Client: A phenylalanine sits on a helix in this arginine-rich site on the archaeal ribonuclease VapC. The target sequence is: MAKRVKPELIYMDTSAMIALASRTDKNHKKAREFFEKSIRGGIKFVVGRPVLVEFLNGVSKRVNKKTAIQLYKSYAKSRVVIIEKEREEDWEKAWEIFEKYEDQNGMDVVDCLSFAIMERLKIREAFTFDKDFEVYGFKRLPDR

My starting minibinder is: MIKLFEIEGFTISKLIEKEIRDDFTIEYYYVTTEDDNKKQFIVAFIYDKDDKLLMFLIIFDEKK

Folding the sequences together gives this model.
Amino acid sequence: MAKRVKPELIYMDTSAMIALASRTDKNHKKAREFFEKSIRGGIKFVVGRPVLVEFLNGVSKRVNKKTAIQLYKSYAKSRVVIIEKEREEDWEKAWEIFEKYEDQNGMDVVDCLSFAIMERLKIREAFTFDKDFEVYGFKRLPDR
Amino acid sequence: MIKLFEIEGFTISKLIEKEIRDDFTIEYYYVTTEDDNKKQFIVAFIYDKDDKLLMFLIIFDEKK
């Protein structure tokens, strides 16, 4: 019984990381409440390395490099976030998705890498405010 | 208990707020970067029920 308990995994994308990081983001309160509830529930978040890179580059440009370095250390040493390294097969899948959803201009390559990683890890739920996760067929969290 | 003060590049000014829950504690601090820009943010330190650091988040208060 106890030996079969696996942590529940939810994918976390750049929009959620931004919402957590910006008090003026319209989703900040929802993001904080969901993050806290999830940690209390024993959930671990999976962040694809491409998502982390995108987020940290944004922080480096908007704030400074020292802050981005500290955030990297936080995520790298986190006990509630798992950084998933993309694989060559994720890139191949991501390009297929990118081509298939030609009409979804907002669905960028990092989104498609996230979808590929989620499929490989069999994660069906995402902590995100990006509706393209639903367009691709994943459940967006938090609800509402 | 040793709280996380090993964050380089920030000057921590004071505790803003402490949220205590059954399973974790969150402490919020104003911090100032130690570079020439001296930007101010909030850092949230998240501790488990044993006061071990789970993670920290940086929260920007951008309107100013």

Consultant: Every effect I describe rests on a model's assessment of a predicted interface, so structures and outcomes alike are computed, not measured. Each variant mutates the binder and is compared with the parent sequence, the best design so far.

Client: What about F10Y, D35L and M55E? Phe10 touches target Thr67 and Gln70, Asp35 hydrogen-bonds to Asn64, and Met55 lies against Tyr75, Ser78, Val80 and Val81.

Consultant: This variant is predicted to impair binding, and gives no reliable complex. Putting a charge in a largely nonpolar patch may be costly, but no mutation is isolated.

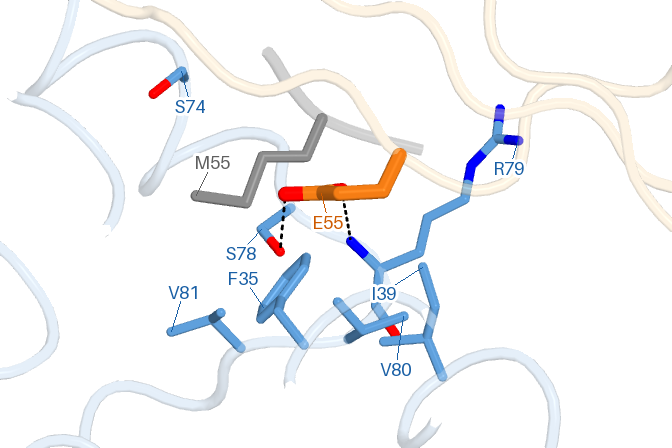
M55E, old side chain gray and new orange, with target residues including Phe35, Val80 and Val81 in blue. Here and below, any dashes link polar atoms that lie close in one sampled model; the text goes by what most predictions agree on, which may be fewer bonds.

Client: And E8I, I26T and F60N? Glu8's backbone bonds to target Gln70, and Ile26 touches Glu36. Phe60 pairs with the backbone of target Ala21 and Arg23 and contacts Val63.

Consultant: Expect these to hurt badly. The binder's placement becomes uncertain, perhaps because hydrophobic packing is lost.

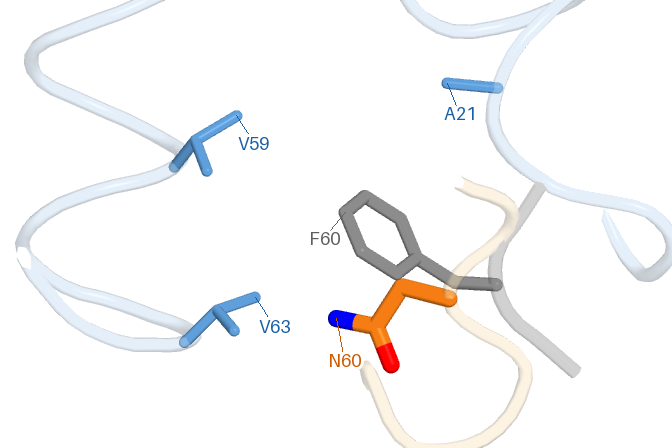
F60N with target Ala21, Val59 and Val63.

Client: I46Y and L57N, on the third and fourth strands? Both old residues touch target Phe35.

Consultant: Together they are predicted to improve binding, and both enter the parent sequence. Tyr46 spans target Phe35, Glu36 and Ile39, while Asn57 hydrogen-bonds to the target backbone at Leu20. Broader coverage of the helix or the new bond could explain it.

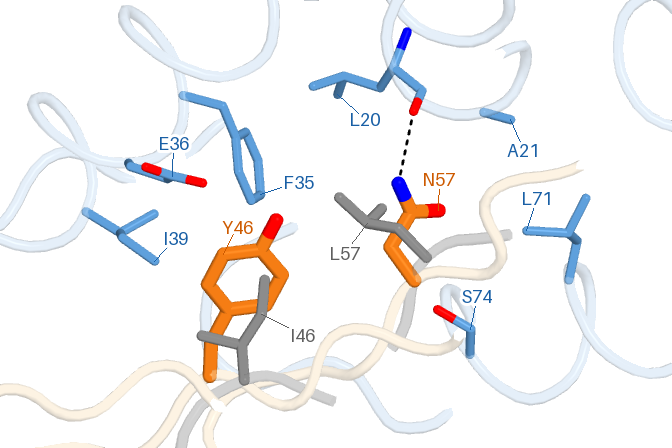
I46Y and L57N with target Leu20, Phe35, Glu36 and Ile39.

Client: I7A, in a loop? Ile7 only grazes target Gln70.

Consultant: Predicted binding is essentially unchanged, so Ile7 stays. Alanine makes no lasting contact, suggesting that this side chain contributes little.

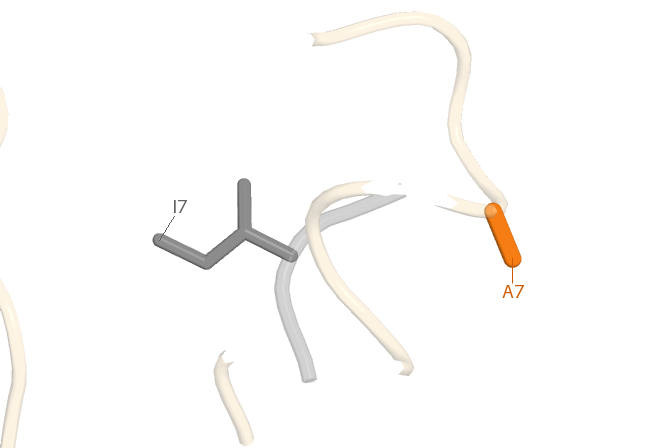
I7A, with the old binder laid onto the new pose and no target residue close enough to draw.

Client: E8Y with M55Y? Glu8 bonds to target Gln70 and forms a salt bridge with Lys73, while Met55 occupies the Tyr75 patch.

Consultant: The pair is expected to hurt. Tyr8 merely brushes target Gln70. Tyr55 hydrogen-bonds to target Tyr75 and reaches Phe35, which binder Tyr46 no longer touches. The missing salt bridge or competition between rings may be responsible.

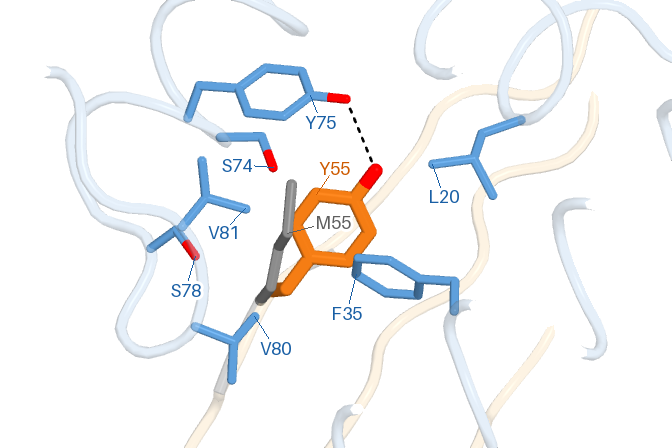
M55Y with target Phe35, Tyr75 and Val80.

Client: F10I, M55L and F56L? Phe10 meets target Gln70, Met55 sits in that same patch, and Phe56 rests on Ser74, bonding to it through its backbone.

Consultant: They are predicted to impair binding severely. With no dependable structure, I can only suggest that the replacements fit these surfaces less well.

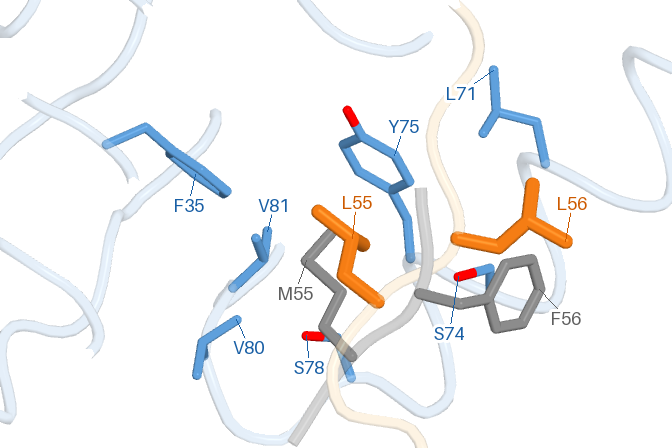
M55L and F56L with target Ser74, Tyr75 and Val80.

Client: L54V alone? Leu54, on the fourth strand, touches target Arg79 and Val80 and pairs with Arg79's backbone.

Consultant: It is expected to hurt. Valine keeps the backbone bond and the Val80 contact but stops packing against Arg79, so leucine's extra reach probably matters.

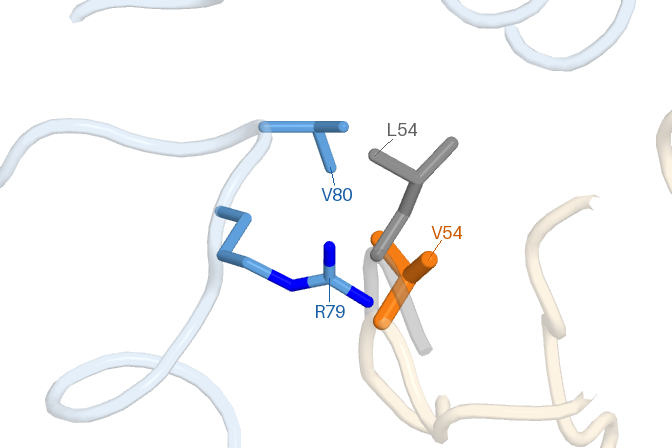
L54V with target Arg79 and Val80.

Client: Further along that strand, Ile59 lies against target Arg23 and His28. What does I59E do?

Consultant: This mutation is predicted to improve binding and joins the parent sequence. Glutamate preserves the packing and adds salt bridges to target Arg23 and Arg32. A negative charge seems to suit this basic corner.

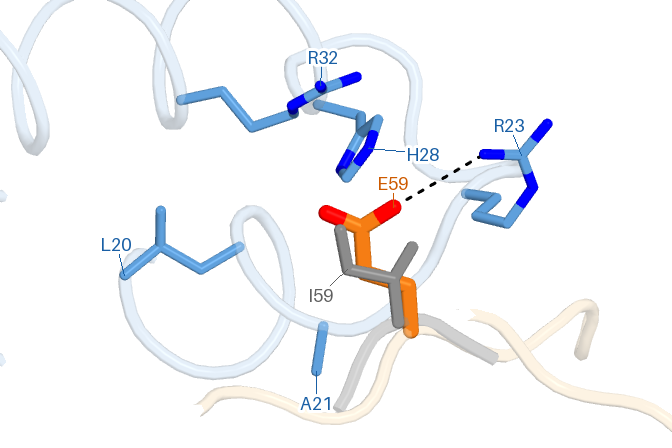
I59E with target Arg23, His28 and Arg32.

Client: R21K, F24I and M55H? Binder Arg21 and Phe24 both touch target Arg40, the former bringing like charges together, and Met55 still fills the Tyr75 patch.

Consultant: The combination is expected to help, and all three are carried forward. Binder Glu19, Lys21 and Ile24 now make backbone hydrogen bonds to target Arg40, and Glu19 adds a salt bridge. His55 touches target Phe35 and hydrogen-bonds to Ser78. Either region could supply the gain, even though Asn57 loses its hydrogen bond and Glu59 its bridge to Arg23.

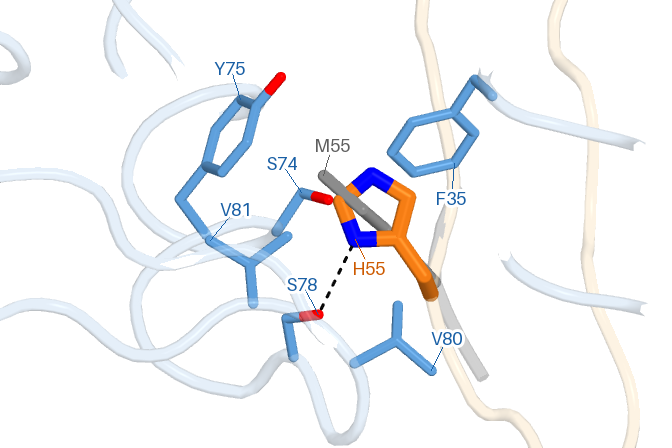
M55H with target Phe35, Tyr75, Ser78 and Val80.

Client: E19I, Y46I and H55M? Glu19 holds target Arg40, Tyr46 covers Phe35, Glu36 and Ile39, and His55 bonds to Ser78.

Consultant: This set is predicted to impair binding. Both isoleucines make only faint contact, and methionine packs without the Ser78 bond. Any of those losses could contribute.

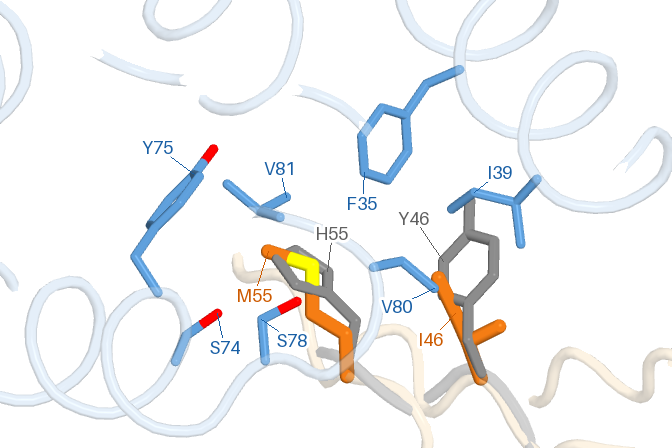
H55M and Y46I with target Phe35, Ile39 and Ser78.

Client: Suppose E19I comes with K52E and E62P? Besides Glu19's hold on target Arg40, Lys52 skims Arg79 and Glu62 hydrogen-bonds to Ser22.

Consultant: That is expected neither to help nor to hurt, so the parent sequence stands. Ile19 and Glu52 hardly reach the target, and Pro62 touches its Thr24. Glu19 looks dispensable, which points to position 46 or 55 in the previous variant.

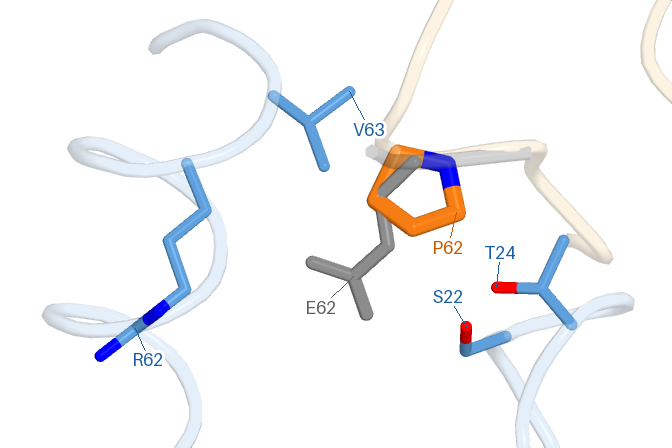
E62P with target Ser22 and Thr24.

Client: E8T and Y46H? Glu8 engages target Gln70 and Lys73, and Tyr46 lies across the Phe35 helix.

Consultant: These are expected to hurt greatly. Thr8 bonds to target Gln70 but lacks the Lys73 bridge, while His46 reaches only Phe35. Reduced helix coverage and lost charge pairing are both plausible causes.

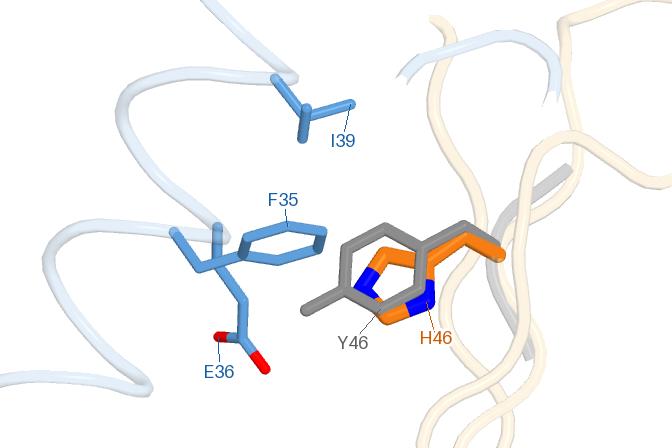
Y46H with target Phe35, Glu36 and Ile39.

Client: D22S, E59D and F60Y? Asp22 grazes target Arg40, and Glu59 engages Arg23, His28 and Arg32. Phe60, along with its backbone bonds, nestles against target Ala21, Ser22, Val59 and Val63.

Consultant: The variant is predicted to impair binding sharply. Ser22 in the binder still grazes Arg40, but the shorter Asp59 loses target His28 and Arg32. Tyr60 gains target Leu71 yet gives up the backbone bond to Arg23. I suspect those latter two mutations, though they cannot be separated.

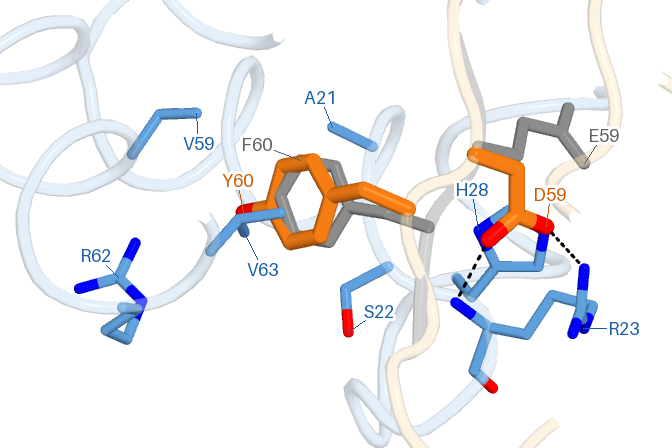
F60Y and E59D with target Ala21, Arg23, His28 and Val63.

Client: What about E62P by itself, replacing the loop glutamate that bonds to target Ser22?

Consultant: No real change in binding is predicted, and it is not kept. Proline trades that bond for contact with target Thr24, apparently an even exchange.

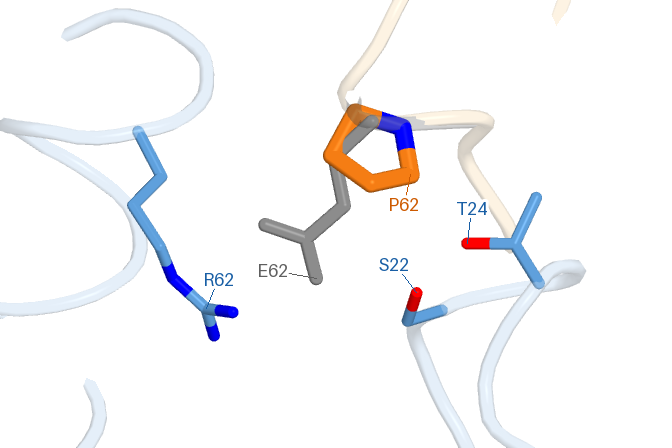
E62P with target Ser22, Thr24 and Arg62.

Client: T33D? Thr33, on the second strand, has no consistent target contact.

Consultant: Binding is expected to stay level, so Thr33 remains. Aspartate forms a salt bridge with target Lys66, but the cost of shedding water may cancel the benefit.

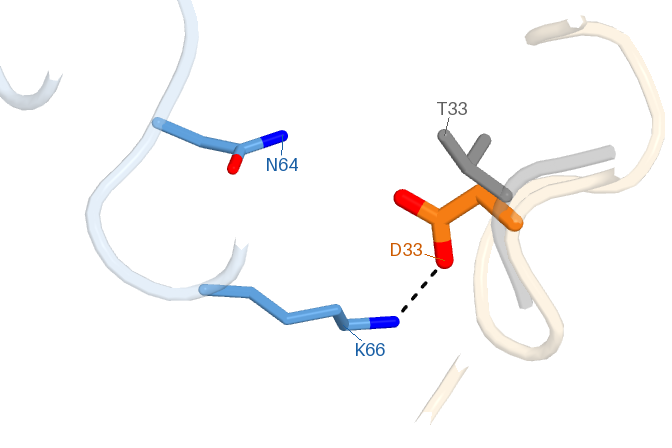
T33D with target Asn64 and Lys66.

Client: F10L, K21I and E59Q? Phe10 touches target Thr67 and Gln70, Lys21 bonds to Arg40, and Glu59 bonds to His28 and bridges to Arg32.

Consultant: Together they are predicted to impair binding substantially. Leu10 retains only Gln70, and the backbone bonds around target Arg40 disappear, although binder Asp22 gains a bridge there. Gln59 hydrogen-bonds to target Arg23 but cannot form the Arg32 salt bridge. The damage may be shared among these sites.

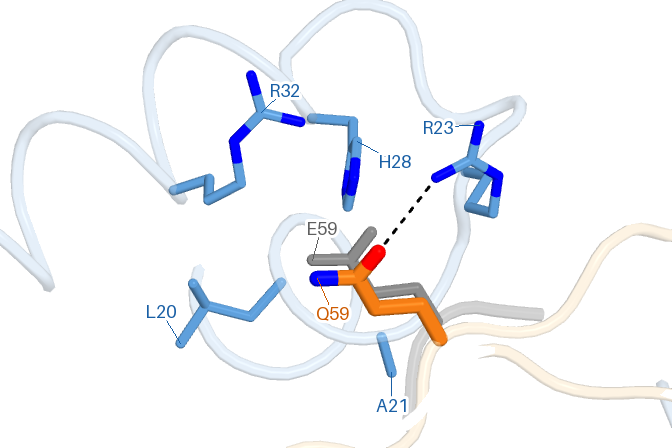
E59Q with target Arg23, His28 and Arg32.

Client: Which design comes out best overall?

Consultant: The one carrying R21K, F24I, I46Y, M55H, L57N and I59E, which together are predicted to improve binding greatly over the start. Its sequence is: MIKLFEIEGFTISKLIEKEIKDDITIEYYYVTTEDDNKKQFIVAFYYDKDDKLLHFNIEFDEKK

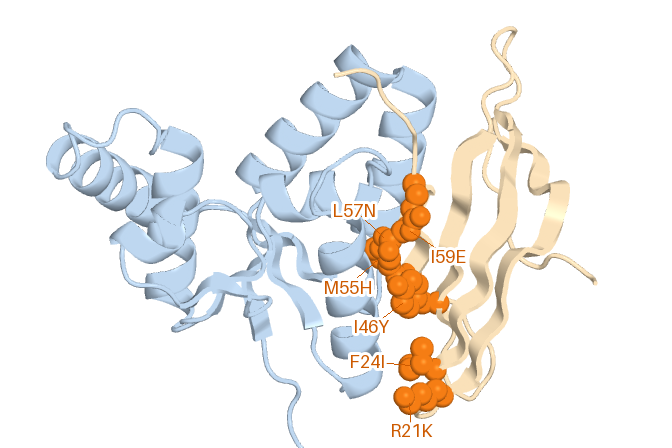
The final complex, target pale blue and binder pale orange, with side chains that differ from the start as orange spheres.

Client: So what does this target want from a binder?

Consultant: The predictions favor an interface built around the fourth strand. The clearest evidence supports glutamate at binder position 59, facing target Arg23, His28 and Arg32, and leucine at 54, against Arg79 and Val80.

Combined mutations give less direct support for tyrosine at 46 across the Phe35 helix, histidine at 55 beside Ser78, phenylalanine at 60 near Ala21 and Val63, and glutamate at 8 by Lys73. They also favor backbone bonds from binder Lys21 and Ile24 to target Arg40.

The predictions discourage shortening residue 54 and, more tentatively, shortening or neutralizing Glu59, shrinking Tyr46 or placing an acid at 55. The mutations tried at peripheral positions 7, 33 and 62 offer little, even when they add a salt bridge.